Scientist: How does a binder grip a surface crowded with lysines and arginines, whose charged tips are content in water? That is the problem on this putative NAD(P)H nitroreductase from Micrococcales.

Target: MSEYGGPAYRALRRRRSHSKVTEEAPSREELEAYVAAMASVSDHSRMRPWRIIELRGKDRKKLAKGLAKASGEDRGKYIAKMTRAPLVLVIVVSPGDTRKVPLWEQEAVASGVAHLLGLLLHESGWGSIWKSGTHTRSKAVRKALGVRKPEYLLGWLHVGGIPERDRAEKPRKPLDLSRHLSGPG

Starting minibinder: MSEDDRLFDRAQAFYLRNMARAAALERRADATGDPAERARLRALAALNYYLAEFGGGGNGKISLDDSDFRTSSDDDSVDEDLRTIRDFLAQ

Folding the sequences together gives this model.
Amino acid sequence: MSEYGGPAYRALRRRRSHSKVTEEAPSREELEAYVAAMASVSDHSRMRPWRIIELRGKDRKKLAKGLAKASGEDRGKYIAKMTRAPLVLVIVVSPGDTRKVPLWEQEAVASGVAHLLGLLLHESGWGSIWKSGTHTRSKAVRKALGVRKPEYLLGWLHVGGIPERDRAEKPRKPLDLSRHLSGPG
Amino acid sequence: MSEDDRLFDRAQAFYLRNMARAAALERRADATGDPAERARLRALAALNYYLAEFGGGGNGKISLDDSDFRTSSDDDSVDEDLRTIRDFLAQ
């Protein structure tokens, strides 16, 4: 354990994406607490240009059908991909006035929410993975979820319990710090 | 029950069955003292995890196309499962 940092540092170091999860999921009550914590995300004038769509049970088919329509591929493929997690959280950018705050800055806030939500989920013992793809911003996927312009999707989190095999810590490949931190010049 | 509901239930059952089989095979691998048996059981577990990730699309087909489902790439479990399977089959 590092001499530096506290709970947040340790949570970030331990966090991993989990493409395979168990049948358990946070309750609606737990999810509400996690989403409420996002009030603390850095933002412009508390614009909060984001929202989360919760998909459980057969509601996950809505996303699968949108993807199938957008791609022209078989529904069975996408239905199978959407059964892996008991909970799917769709990340939506809900833009406010783009003359005051450019869209890219608003999207950055929504992206921060997605990352911090994944961190909170992992700290709480849940596995998650952020998915996107070629058709994430398609009209078919947006309409399948009842999302209207100017809103759009940043993808979705698959959420469930962490399988036993994945609870052990695994080493990470370290960053090459010279590529990621420097002075000016 | 609709066609889509039937496909959903079958895909979910397929996923959960493969996850359960893999977990059971890993517990057996952890319990054996025989290195050859352990290697075989871990390879079978890896195969079941792979099928859970890529199977279940109906008619028994495995979907290998992942272009519509990009991830932030810090989950290396699929590559590890494939390596385990390849290493065992090469023996």

Colleague: Nothing here is measured; every structure and binding effect is computed. Changed residues always belong to the binder, and their partners to the target.

Scientist: Binder K61 has no steady partner, while D65 pairs with target K77 near acidic E73. Do K61->S and D65->S make a better binder?

Colleague: No, it's predicted to be about the same, so the starting design stays. S65 loses the salt bridge but also the repulsion, which may cancel out.

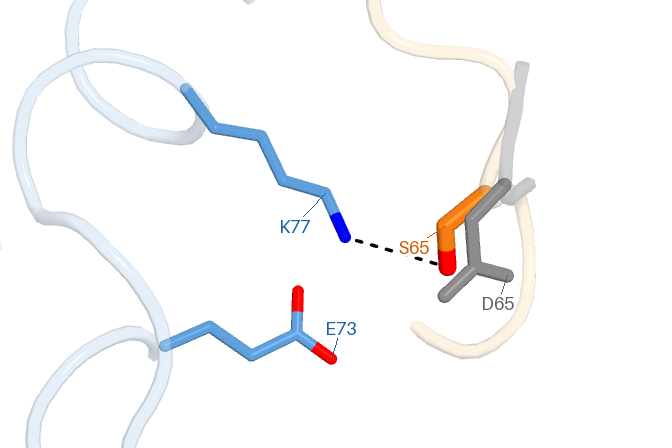
D65->S beside target E73 and K77, with the old side chain gray, the new orange and target residues blue. Dashes in these pictures mark polar contacts in a single prediction; some don't hold up in repeat predictions, and the text doesn't count them.

Scientist: E26 grazes target R165; E53 bonds to S19, K20 and R84. Does binding rise after E26->N and E53->P?

Colleague: No, predicted binding stays flat, and neither is kept. Proline retains only the R84 contact; new salt bridges elsewhere may compensate.

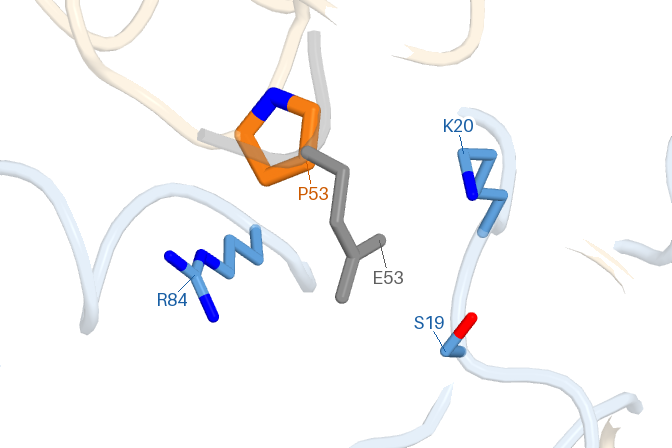
E53->P with target S19, K20 and R84.

Scientist: F8 nestles against target I79 and T83, Y49 against K20 and R165, and F69 against M82 and W156. Gain, loss or no change from F8->H, Y49->Q, E53->G and F69->L?

Colleague: A predicted loss, with no reliable placement of the binder. Shedding so much aromatic surface could explain it.

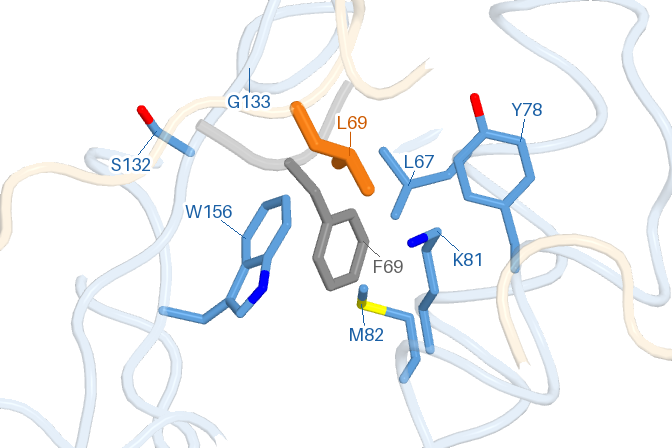
F69->L with target L67, Y78, K81, M82 and W156.

Scientist: M19 rests on target K20 and P163. Do M19->Q and E26->Q improve the binder?

Colleague: No, it's predicted to be worse. Q19 only brushes the target, and binder E53 loses bonds to S19 and K20. Methionine's greasy chain may suit this spot better.

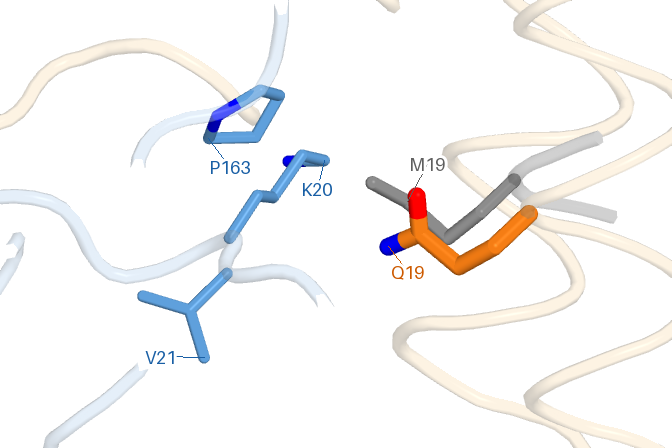
M19->Q with target K20, V21 and P163.

Scientist: Q12 lies against target T83, and Y49 against K20 and R165. Does binding rise with Q12->A and Y49->D?

Colleague: No, it stays level in the model, and neither carries forward. D49 pairs with R165 while binder D81 loses that partner, perhaps an even trade.

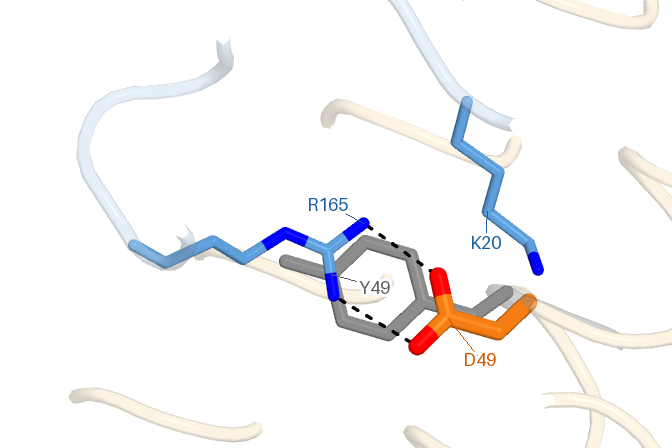
Y49->D with target K20 and R165.

Scientist: F8 also touches target K58, R60 and K61, and E80 pairs with K170. Gain, loss or no change from F8->Y and E80->G?

Colleague: A computed loss. Y8 hydrogen-bonds to R60 but leaves K61 and I79, while glycine forfeits the salt bridge and may loosen its helix. Either could be responsible.

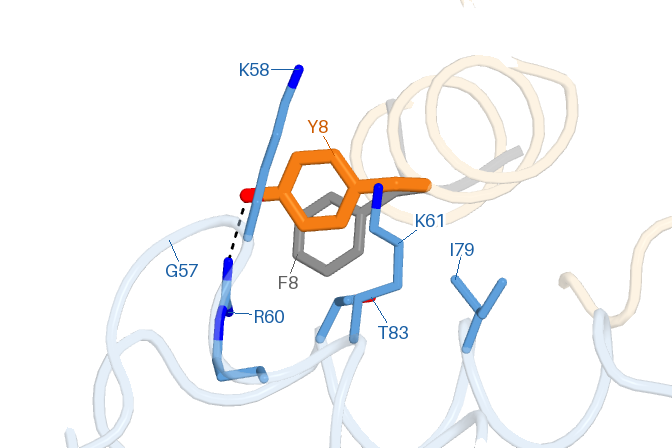
F8->Y with target K58, R60, K61, I79 and T83.

Scientist: E53 holds target S19, K20 and R84, N59 is free, S63 skims K77 and K81, and D68 meets K77 and Y78 near E73. Do E53->Y, N59->D, S63->D and D68->P make a better binder?

Colleague: Yes, by prediction, and this becomes the best design so far. Y53 lies along S19, K20 and R84 and hydrogen-bonds to R84 and K131. D63 pairs with K81. P68 keeps Y78, escapes the repulsion and may stiffen the loop. No single change can claim the credit.

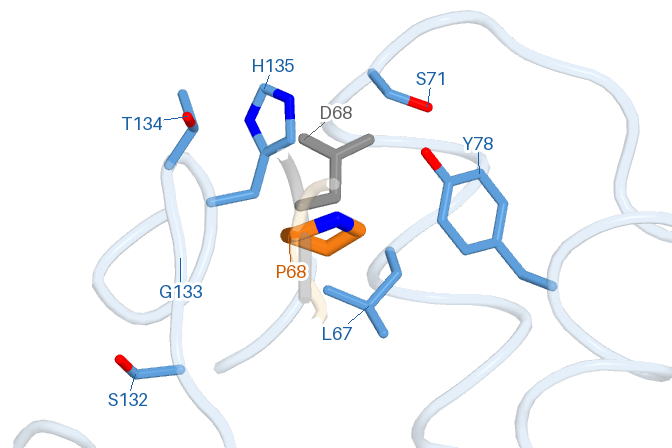
D68->P with target L67, Y78 and S132 through H135.

Scientist: D63 and D65 pair with target K81 and K77, T71 touches I129 and K131, and D75 bonds to S19. Does binding rise after D63->Y, D65->H, T71->K and D75->Y?

Colleague: No, it's predicted to fall. Those salt bridges vanish, K71 scarcely reaches W130, and Y75 has no lasting partner. Making the loop less acidic probably suits this basic surface poorly.

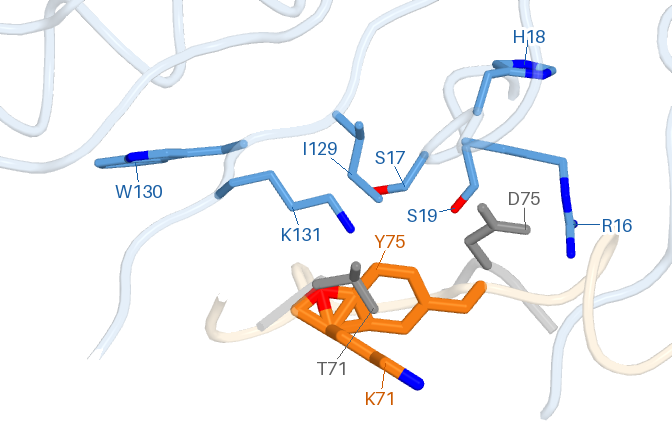
D75->Y and T71->K with target R16 through S19 and I129 through K131.

Scientist: E26 now leans on target R165, and V78 grazes K20. Gain, loss or no change from E26->N and V78->T?

Colleague: A predicted gain, so both join the best design so far. N26 hardly touches R165, while T78 hydrogen-bonds to K20. Threonine offers a hydroxyl on a valine-sized frame, a plausible but unisolated cause.

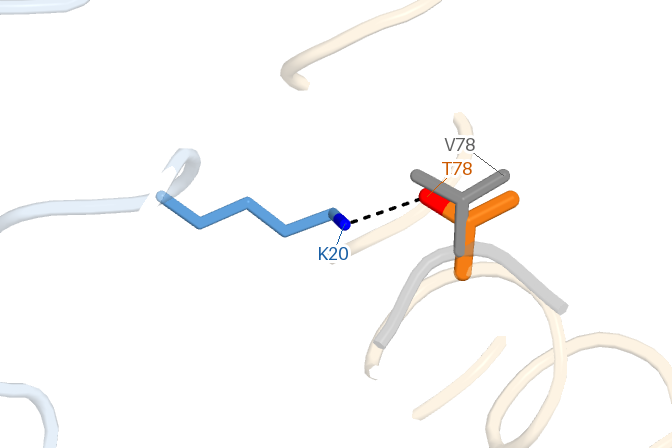
V78->T with target K20.

Scientist: Q12 now hydrogen-bonds to target R60, R21 is free, S73 brushes S17 and I129, and D76 brushes K170. Do Q12->E, R21->E, S73->D and D76->P improve the binder?

Colleague: Yes, the model says so, and all four are carried forward. E12 forms a salt bridge with R60, P76 settles against R16, and binder D75 gains R16 as a partner. E21 and D73 make no steady contact, though their charge may help.

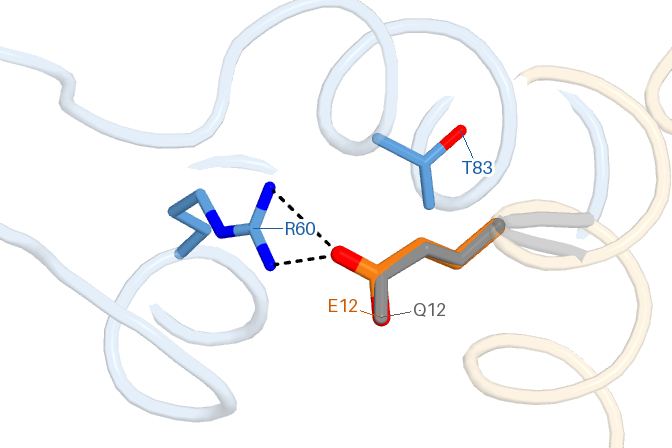
Q12->E with target R60 and T83.

Scientist: R27 pairs with target E164, Y53 bonds to R84 and K131, S77 to K20, and E80 pairs with K170. Does binding rise after R27->E, Y53->F, S77->T and E80->Q?

Colleague: No, predicted binding falls sharply. T77 keeps its bond and Q80 still reaches K170, but both salt bridges go, as do the bonds from tyrosine's hydroxyl. These losses probably add up.

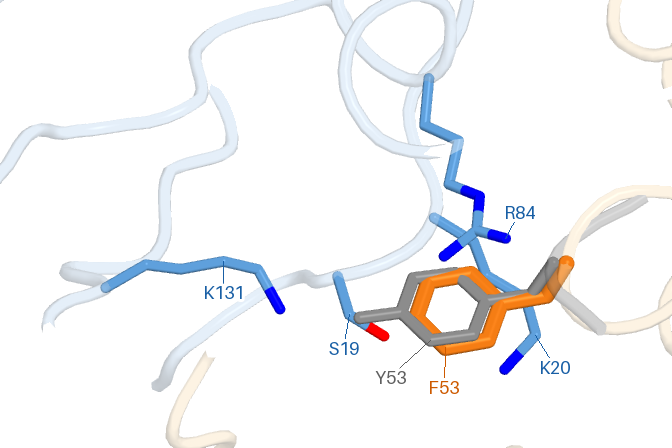
Y53->F with target S19, K20, R84 and K131.

Scientist: D9 pairs with target K58, A11 touches A80, R70 bonds to S132 and T134, and D75 grips R16 through S19. Gain, loss or no change from D9->S, A11->K, R70->K and D75->Y?

Colleague: A large predicted loss, with no trustworthy complex. Lysine may crowd A80, and D75->Y has now featured in two weaker designs, though never alone.

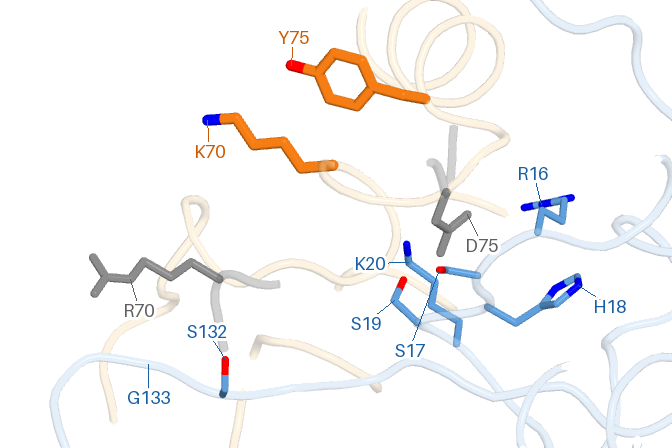
D75->Y and R70->K laid onto the earlier design's pose, with target R16 through K20, S132 and G133.

Scientist: Y53 bonds to target R84 and K131, D63 to K81, and T71 to the backbone of W130 and S132; L82 is free. Do Y53->F, D63->S, T71->S and L82->D make a better binder?

Colleague: No, a far worse one by prediction. The hydroxyl bonds go again, S63 loses the salt bridge, and S71 shifts to I129 and K131. The repeat suggests tyrosine's hydroxyl matters, although aspartate at 82 could also unsettle the fold.

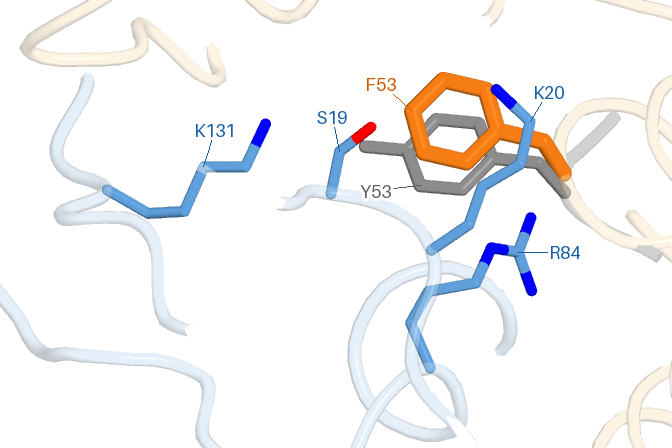
Y53->F with target S19, K20, R84 and K131.

Scientist: L7 and F8 cover target I79, M19 touches K20 and V21, and T71 holds W130. Does binding rise with L7->D, F8->N, M19->R and T71->L?

Colleague: No, it's predicted to drop steeply, and the binder's position is uncertain. Polar replacements probably strip the first helix of its hydrophobic grip, and leucine lacks threonine's hydroxyl.

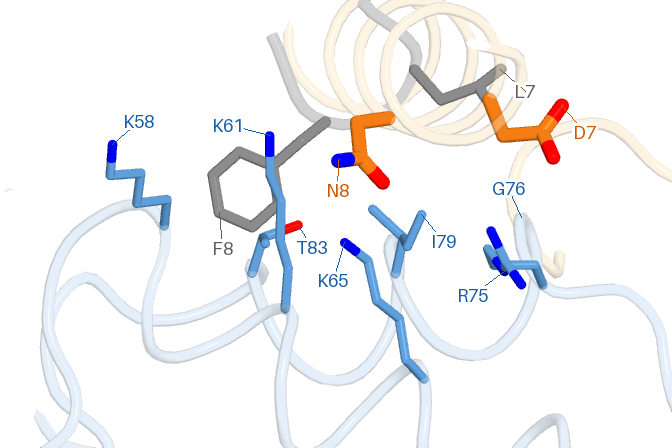
F8->N and L7->D with target K58, K61, K65, R75, I79 and T83.

Scientist: M19 lies on target K20 and V21, R27 pairs with E164, D74 with R15 and R172, and E80 with K170. Gain, loss or no change from M19->F, R27->S, D74->I and E80->K?

Colleague: A large computed loss. F19 finds V21, T22 and P163, but S27 is unpartnered and I74 abandons the arginines. K80 pairs with D166 yet faces R165 and K170. Poorer charge matching is the likely cost.

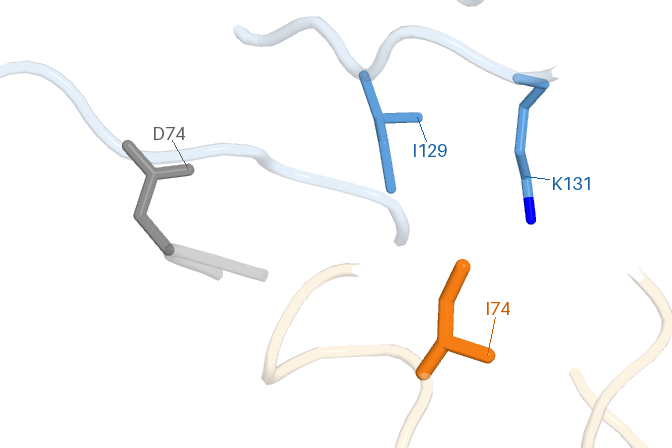
D74->I with target I129 and K131, the old binder laid onto the new pose.

Scientist: E12 pairs with target R60 and D63 with K81, while M19 and S77 meet K20. Do E12->A, M19->E, D63->E and S77->L improve the binder?

Colleague: No, it's predicted to be much worse, without a dependable arrangement to inspect. Alanine and leucine cannot make the old polar bonds, but the cause remains open.

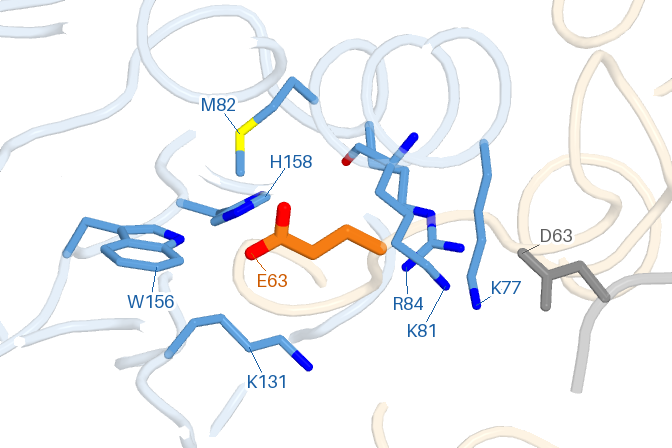
D63->E laid onto the earlier design's pose, with target K77, K81, R84 and K131.

Scientist: D9 pairs with target K58, and F88 has no steady partner. Does binding rise after D9->N and F88->Y?

Colleague: No, it stays flat in the prediction, and neither is kept. Neither new residue holds the target, so the K58 bridge seems dispensable.

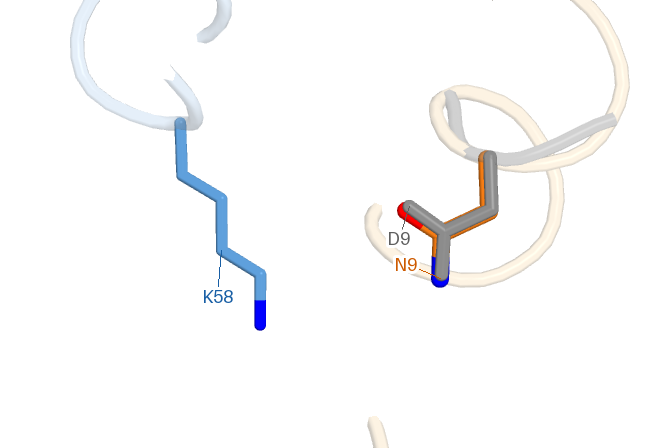
D9->N with target K58.

Scientist: Neither A24 nor N48 steadily touches the target. Gain, loss or no change from A24->E and N48->H?

Colleague: Essentially no predicted change, so both are left out. The replacements stay clear too. As in the previous design, binder R27 loses target E164 at little apparent cost.

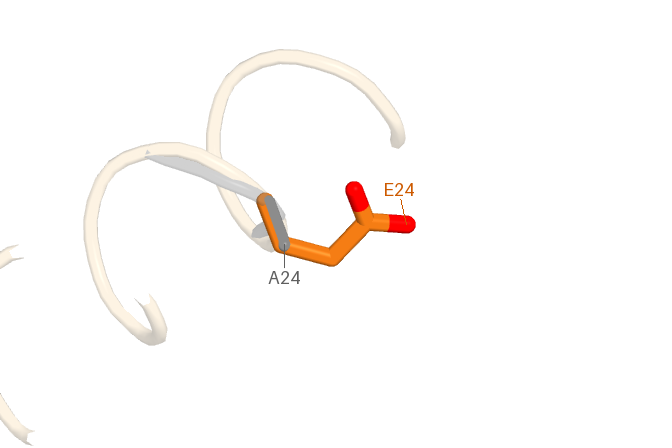
A24->E, with no target residue close enough to draw.

Scientist: Which design is best overall?

Colleague: The one carrying Q12->E, R21->E, E26->N, E53->Y, N59->D, S63->D, D68->P, S73->D, D76->P and V78->T. It is predicted to bind far better than the start, with a confidently modelled interface.

Final design: MSEDDRLFDRAEAFYLRNMAEAAALNRRADATGDPAERARLRALAALNYYLAYFGGGGDGKIDLDDSPFRTSDDDPSTDEDLRTIRDFLAQ

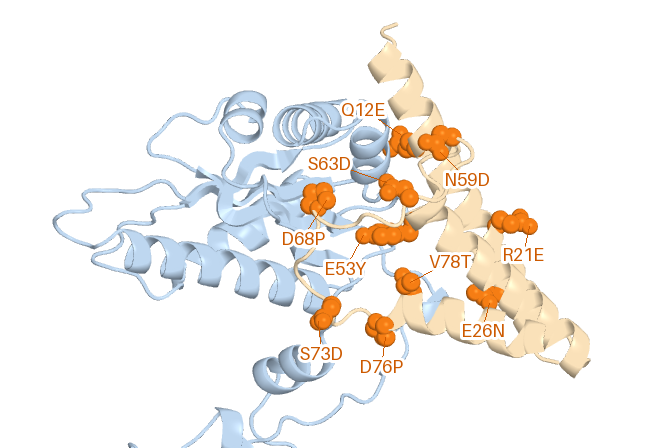
The final complex, target pale blue and binder pale orange, with side chains that differ from the start as orange spheres.

Scientist: What does this target want from a binder?

Colleague: The predictions favor hydrophobic anchors surrounded by well-placed acids, though changes came in groups, so individual roles are inferred. The anchors are binder L7 and F8 over target I79, M19 against K20 and V21, and F69 against M82. Tyrosine at 53 adds both a ring and a hydroxyl beside R84 and K131.

Acids at binder 12, 63, 74, 75 and 80 meet target R60, K81, R15, R16 and K170. Small hydroxyl side chains suit 71, by the W130 backbone, and 77 and 78, by K20, with threonine favored at 71. Prolines fit at 68 and 76.

The predictions argue against making the anchors polar, removing tyrosine's hydroxyl, or replacing the loop's key aspartates with bulky, uncharged residues.